# Reshaping a minibinder for a zeta toxin domain-containing protein

The target was a zeta toxin domain-containing protein from Candidatus Colimorpha enterica.

Target sequence, possibly a single domain: MKRFTIIAGINGAGKTSLYHVLKNSEDLGERVNIDELAKKFGGNDDPYANIHAGRTAMEMISDFISMGVSFHIETTLPGAAIIRQINAAKQAGFTVALYFVGVDDIQVAIERVHRRMANGGHGIGDSFIIKRFSQLTRNLRAVLPLCDEAILFDNTVKFRQIAVLENKRLIDCDRDLPYWFINLLDELPD

Starting binder: EKYKANLSDFDPDDVIKAKKLFDESDTGKDGELSYKEYKKARKKYRDNKEFITVFIKVIILKQKQ

Predicted starting complex, target first:
């Protein structure tokens, strides 16, 4: 069965922790990670490396879809490209799965990014995280209804699963629901 | 089962209220609520996160019947 898996969340929310949990329990297929590609092409301070990584990722995704090869991406859901990719994958007979991790407070994500940078890890500026958080909320509303399967996580305090959806229908949830999830349900289309 | 334990962890009066709200909101009588029906039903409780959580749990359990 060919699968397109989307691992999504704001910077600092815990996508890496989610990836590590999933790689041992799910068939994620080929990895498409723009940050890893940018490192191969010259690193994060080279704007041509970032442009090349983005172009290469788009090409890889298109190729995997046309070949029927299962793959996954890690993304902050920054724009409309993901919607186009989901629709193309569905047209090609892929099952589309979303694994999303959210936080109720953007300052939690910012602090975690700062701690990561202090420890020599990957980092980005506060204004970029804030911009992406606003975009993420809007884009999750559009993306979630397109996915055949979704598992939602919260990492405001600690990493935990909070909801499971199948075919747009909520089939399980935790007893302690974050505000971002409750607000999301109010905005989902039928 | 986690579902069963989660409902027993809530205020029984809230569970009763949530089940009644479900029955009133399920106009199609198919044991399911659309997102539109959910949003309409929970609107007067929008500041009560604890009740909304109970209502969501009731919706999930009704769908499995």
């Amino acid at each position: 069965m060919k699968r397109f898996t989307i691992i999504a969340g704001i910077n600092g929310a815990g996508k890496t922790s989610l990836y590590h949990v999933l790689k041992n329990s799910e068939d994620l297929g080929e990895r498409v990670n723009i940050d890893e590609l940018a490192k191969k092409f010259g690193g994060n301070d080279d704007p041509y490396a970032n442009i090349h990584a983005g172009r290469t990722a788009m090409e890889m995704i298109s190729d995997f879809i046309s070949m029927g090869v299962s793959f996954h991406i890690e993304t902050t859901l920054p724009g409309a490209a993901i919607i186009r990719q989901i629709n193309a994958a569905k047209q090609a007979g892929f099952t589309v799965a979303l694994y999303f991790v959210g936080v109720d407070d953007i300052q939690v994500a910012i602090e975690r990014v700062h701690r990561r940078m202090a420890n020599g890890g990957h980092g980005i500026g506060d204004s970029f995280i804030i911009k992406r958080f606003s975009q993420l909320t809007r884009n999750l509303r559009a993306v979630l209804p397109l996915c055949d399967e979704a598992i939602l996580f919260d990492n405001t305090v600690k990493f935990r699963q909070i909801a499971v959806l199948e075919n747009k229908r909520l089939i399980d949830c935790d007893r302690d629901l974050p505000y971002w999830f409750i607000n999301l349900l109010d905005e989902l289309p039928d | 089962e986690k579902y069963k334990a989660n409902l027993s962890d809530f205020d029984p009066d809230d569970v009763i209220k949530a089940k009644k709200l479900f029955d009133e909101s399920d106009t199609g009588k198919d044991g399911e609520l659309s997102y539109k029906e959910y949003k309409k039903a929970r609107k007067k409780y929008r500041d009560n996160k604890e009740f909304i959580t109970v209502f969501i749990k009731v919706i999930i359990l009704k769908q499995k019947q």

All structures and binding effects described here were computed, not measured.

## Round 1: Y38D/Q63V

In the binder, Y38 on helix 2 rested against target L185, and Q63 on helix 3 hydrogen-bonded to the backbone of target L170. With Y38D/Q63V, predicted binding was much weaker, so the starting design remained the parent.

No reliable binding pose emerged. Putting a charge beside a leucine and removing a hydrogen-bonding side chain could each have contributed.

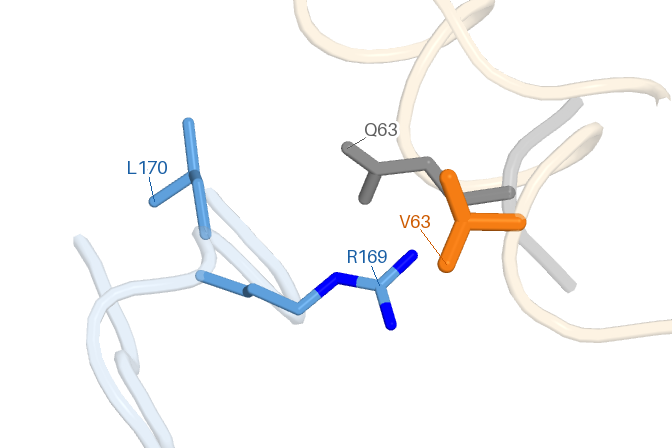
Q63V near target R169 and L170, with the old side chain gray, the new one orange and target residues blue. These views use one predicted model apiece and draw its polar contacts as dashes; the text counts only contacts that most of the models share.

## Round 2: Y3N/T53N

The binder's loop residue Y3 touched target D172 and hydrogen-bonded to the I171 backbone, while T53 on helix 3 lay against target R175 and L177. Y3N/T53N came out ahead in the prediction and became the parent.

N3 made no lasting contact, but N53 hydrogen-bonded to the target backbone at R175 and L177, and binder K39 now met target D186. An amide suits exposed backbone, making N53 the likelier contributor, though neither swap was tested alone.

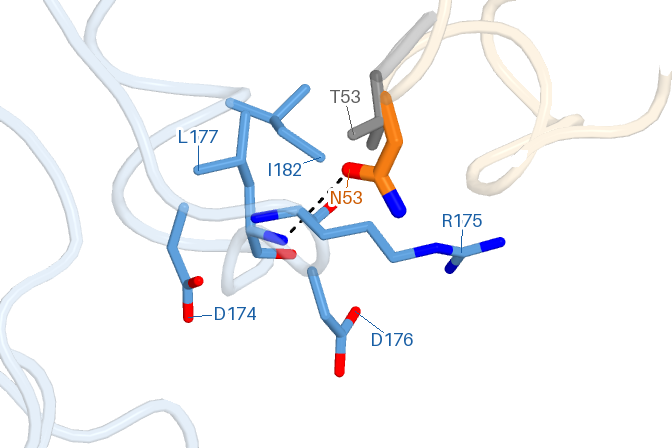
T53N beside target R175, D176 and L177.

## Round 3: N53T/I60V/Q63R

This round reverted N53 and changed two more helix 3 residues: I60, which covered target L170 through C173, and Q63, bonded to the L170 backbone. Computed binding went down, and the parent stayed.

T53 lost the backbone bonds, and V60 touched only target L170 and D172. R63 kept its bond but brought a positive charge near target R169. The lost bonds and repulsion may have outweighed new contacts elsewhere.

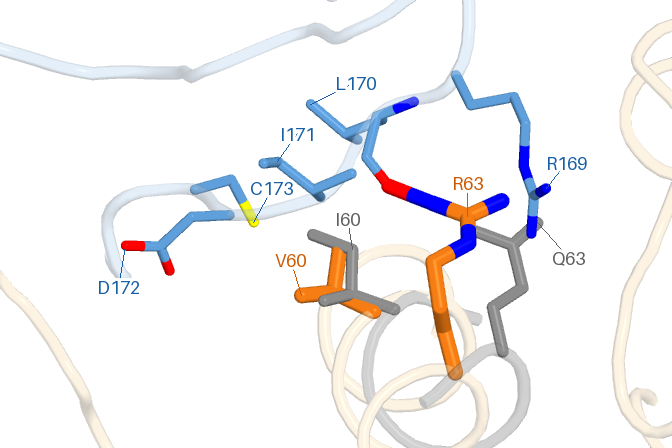
I60V/Q63R along target R169 through C173.

## Round 4: E32D/Y35F

Binder E32, in a loop, formed a salt bridge with target R169. Y35 on helix 2 sat against target K168 and L188, hydrogen-bonding to the K168 backbone and, through its own backbone, to D190. E32D/Y35F was predicted to be very harmful and was dropped.

D32 preserved the salt bridge, whereas F35 retained only the L188 contact. That cast suspicion on the missing tyrosine hydroxyl.

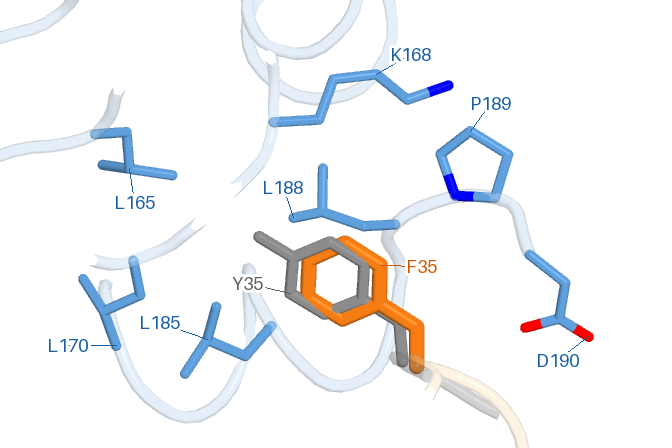
Y35F among target K168, L188 and D190.

## Round 5: S34T/Y35F

Y35F was next paired with a swap at the binder's loop residue S34, which only grazed target D190. Predicted affinity decreased, leaving the parent in place.

T34 remained peripheral. F35 kept the tyrosine's contacts except the bond to the target's K168 backbone, again suggesting that the ring alone was not enough.

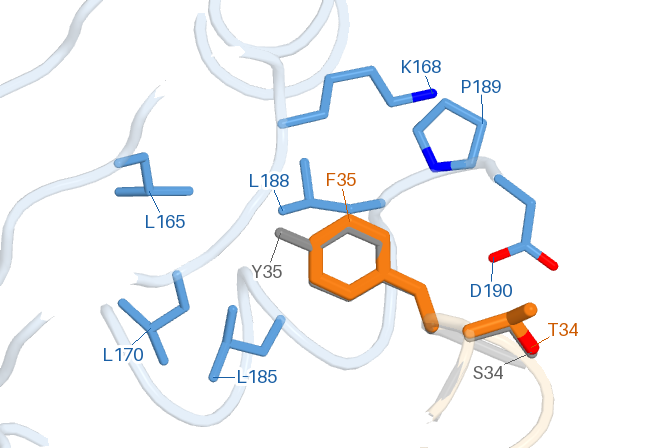
S34T/Y35F near target K168, L188 and D190.

## Round 6: F10Y/Y35F

Here Y35F accompanied a swap at F10, a binder loop residue leaning on target R175. The pair came out far behind in the prediction and was discarded.

Y10 added a hydrogen bond to the R175 backbone, but binder E50 lost its salt bridge to that arginine. F35 again lacked the bond to target K168, a loss shared by all three Y35F variants.

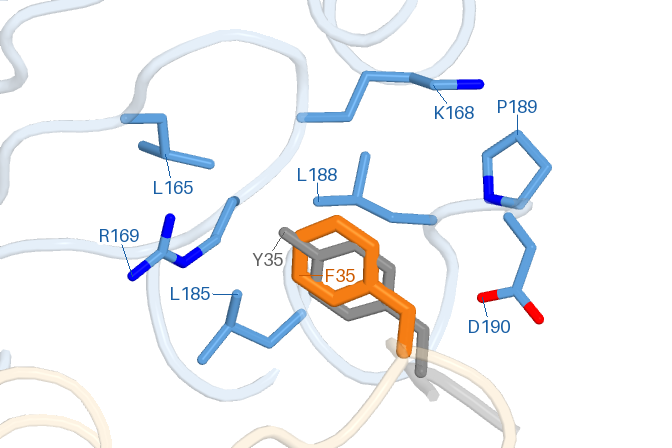
Y35F with target K168, R169 and L188.

## Round 7: F10L/E50F

Both of these binder positions engaged target R175, F10 with its ring and E50, on helix 3, with its charge. Computed binding went down sharply with F10L/E50F, and neither swap was kept.

The complex could not be modelled with confidence. Arginine pairs well with flat rings and carboxylates, and disturbing both partners may have been too much.

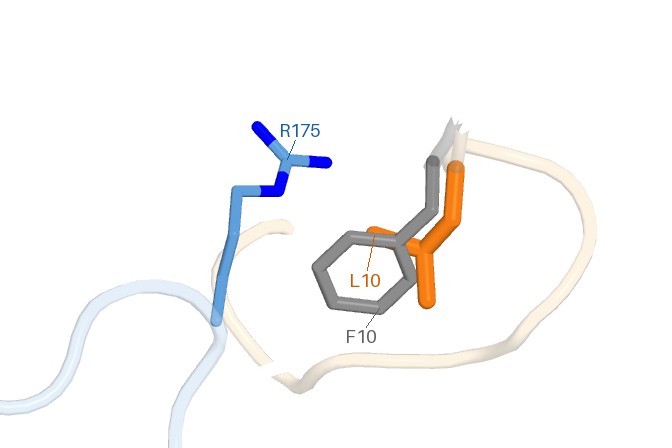
F10L beside target R175.

## Round 8: F10L/R42K/E50G

The same two partners of target R175 changed again, along with helix 2 residue R42, which formed a salt bridge with target D186. Predicted binding was far weaker, so the parent stood.

K42 maintained the bridge, but L10 hardly reached R175 and G50 had no stable contact. Lost ring packing was a plausible cause, and glycine may also have loosened helix 3.

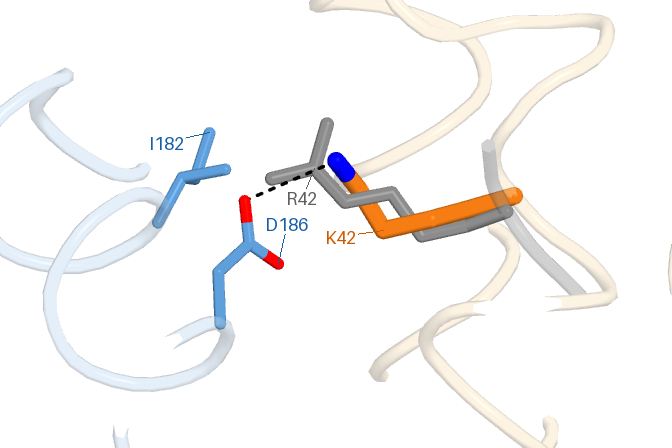
R42K near target I182 and D186.

## Round 9: F10Y/K39Y

In the parent, F10 lay against target R175, and K39 on helix 2 against target D186. F10Y/K39Y was predicted to be harmless but offered no clear gain, and it was not adopted.

Both tyrosines preserved the packing. The binder lost E50's salt bridge and N53's backbone bond with target R175, plus Q63's bond to target L170, so these were apparently dispensable in this setting.

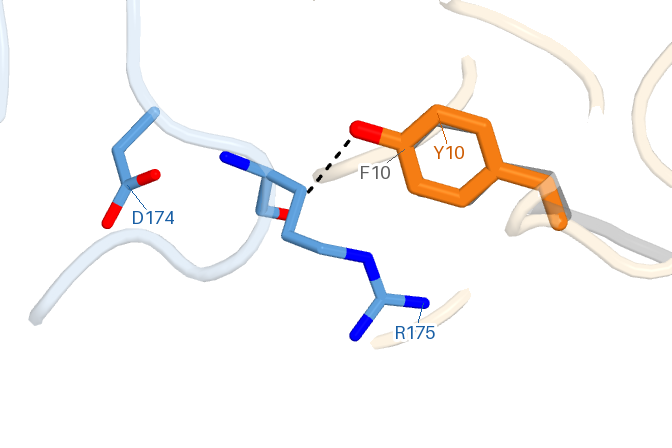
F10Y next to target D174 and R175.

## Round 10: F10N/I60V/Q63F

These swaps replaced the binder's ring on target R175, shortened I60 over target L170 through C173, and removed the glutamine bonded to L170. Predicted affinity decreased greatly, and the variant was set aside.

With no trustworthy pose, the cause was unclear. Losing the ring at 10 or the polar group at 63 was chemically more drastic than trimming I60.

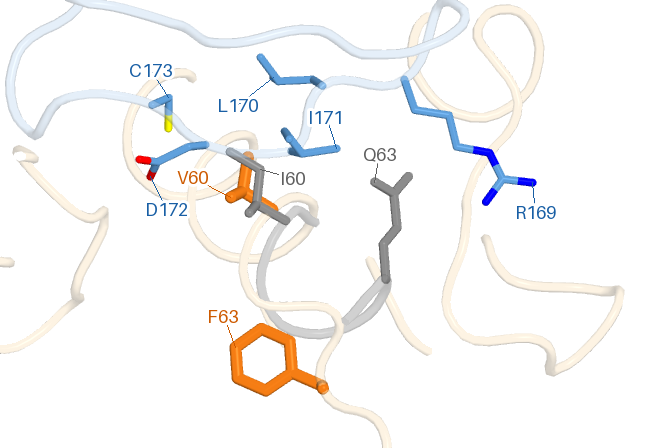
I60V/Q63F beside target R169 through C173.

## Round 11: S34Y/N53H

Binder S34 brushed target D190, while N53 held the target backbone at R175 and L177. S34Y/N53H finished far behind the parent in the prediction and went no further.

The binder's placement was again uncertain. Histidine may have fitted poorly where the amide had bonded, or tyrosine may have crowded the loop.

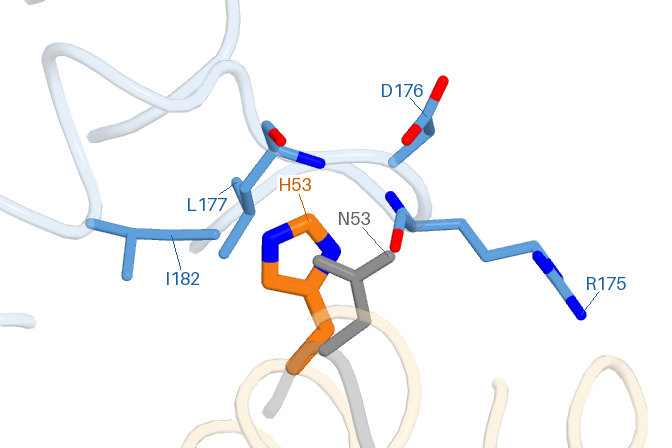
N53H, laid onto the parent's pose, near target R175, D176 and L177.

## Round 12: K39R/I52T

Binder K39 touched target D186, and I52 on helix 3 rested on target I182. With K39R/I52T, computed binding went up, and both swaps were carried forward.

R39 stayed against D186 and added a hydrogen bond to the target's L188 backbone, while T52 still met I182. Nearby, binder Y35 gained packing with target P189, and binder R42 with D186. Arginine's reach may have secured this edge, although T52's share was not isolated.

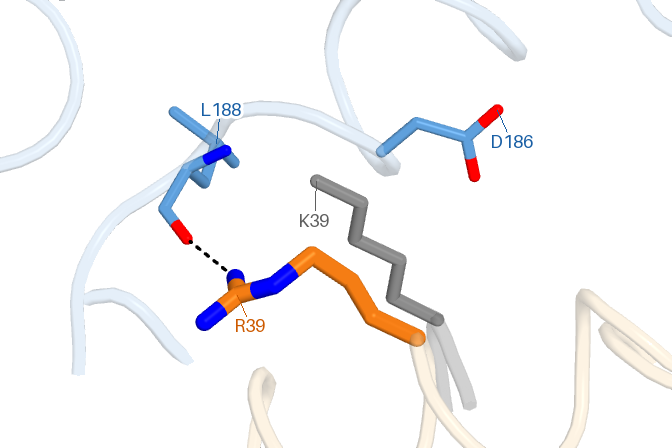
K39R with target D186 and L188.

## Round 13: F10Y/I56V/I60V

F10Y, facing target R175, returned with two helix 3 swaps. I56 had contacted target L177 and L185, and I60 the stretch from L170 to C173. The combination was predicted to be helpful and became the parent.

Y10 hydrogen-bonded to the R175 backbone. Both valines kept their predecessors' partners, and V56 also reached target C173. Smaller side chains perhaps let the helix settle closer, but the new hydroxyl could also have contributed.

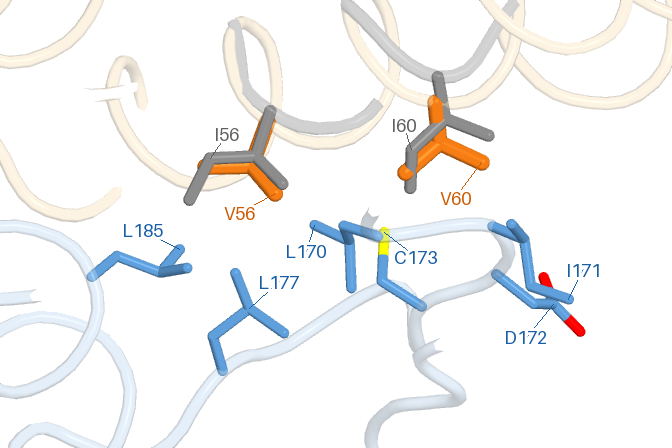
I56V/I60V against target L170 through C173, L177 and L185.

## Round 14: S34T/V60S

Binder S34 still skimmed target D190, and V60 spanned target L170 through C173. Predicted affinity increased with S34T/V60S, making this the new parent.

T34 stayed at the margin, and S60 kept all those neighbors but C173. Binder K57 regained a salt bridge with target D172, lost in the previous round, and binder K64 met target I171. A small polar residue may have made room for these lysines, though the contacts did not settle which swap mattered.

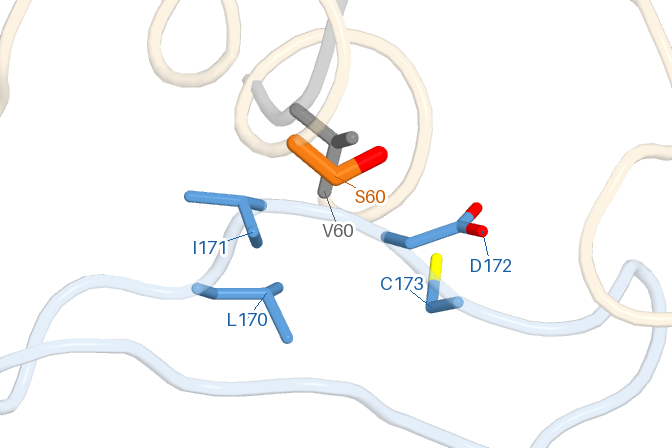
V60S over target L170 through C173.

## Round 15: E1M/Y10F

Binder E1, at the chain's tip, had no persistent target contact, while Y10 now only packed against target R175. E1M/Y10F left predicted binding essentially unchanged, and the parent was retained.

M1 found no steady partner either. F10 kept the packing, and binder E50 recovered its salt bridge to R175. The ring at 10 seemed to matter more than its hydroxyl.

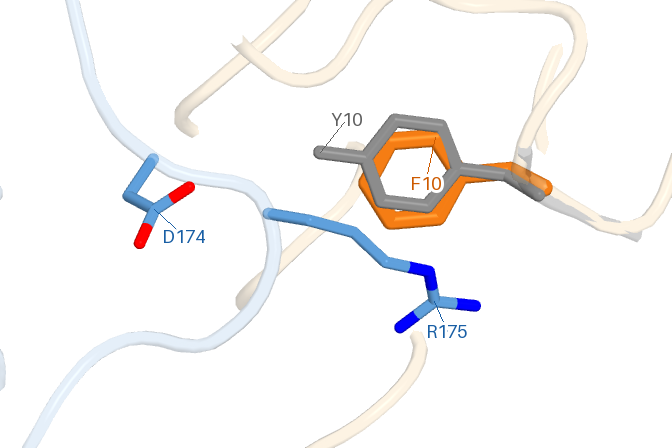
Y10F beside target D174 and R175.

## The resulting design

The best design came from round 14 and carried Y3N/F10Y/S34T/K39R/I52T/T53N/I56V/I60S. Its predicted binding was far stronger than the starting binder's, and its interface was modelled with confidence.

Final binder: EKNKANLSDYDPDDVIKAKKLFDESDTGKDGELTYKEYRKARKKYRDNKEFTNVFVKVISLKQKQ

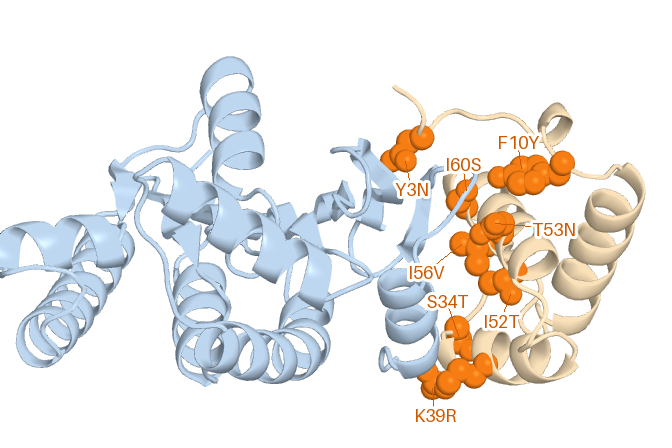
The final complex, with the target pale blue, the binder pale orange and side chains that differ from the start as orange spheres.

## What this target wants

The predictions favored binders that combined hydrogen bonds to exposed target backbone with modest hydrophobic packing. Because swaps always came in groups, preferences at single positions remain inferences.

On binder helix 2, the favored set was tyrosine at 35 for the target's K168 backbone, tyrosine at 38 against L185, and arginines at 39 and 42 around D186. On helix 3, it was asparagine at 53 for the backbone near target L177, glutamine at 63 for L170, and compact side chains at 52, 56 and 60. Binder K49 and K57, never swapped, paired with target D176 and D172 and bonded to nearby backbone. In the binder's loops, phenylalanine or tyrosine at 10 suited target R175, and glutamate at 32 complemented target R169.

The predictions disfavored designs that removed the hydroxyl at 35, the ring at 10 or the amides at 53 and 63. They also argued against an acid facing target L185 or a positive charge beside target R169.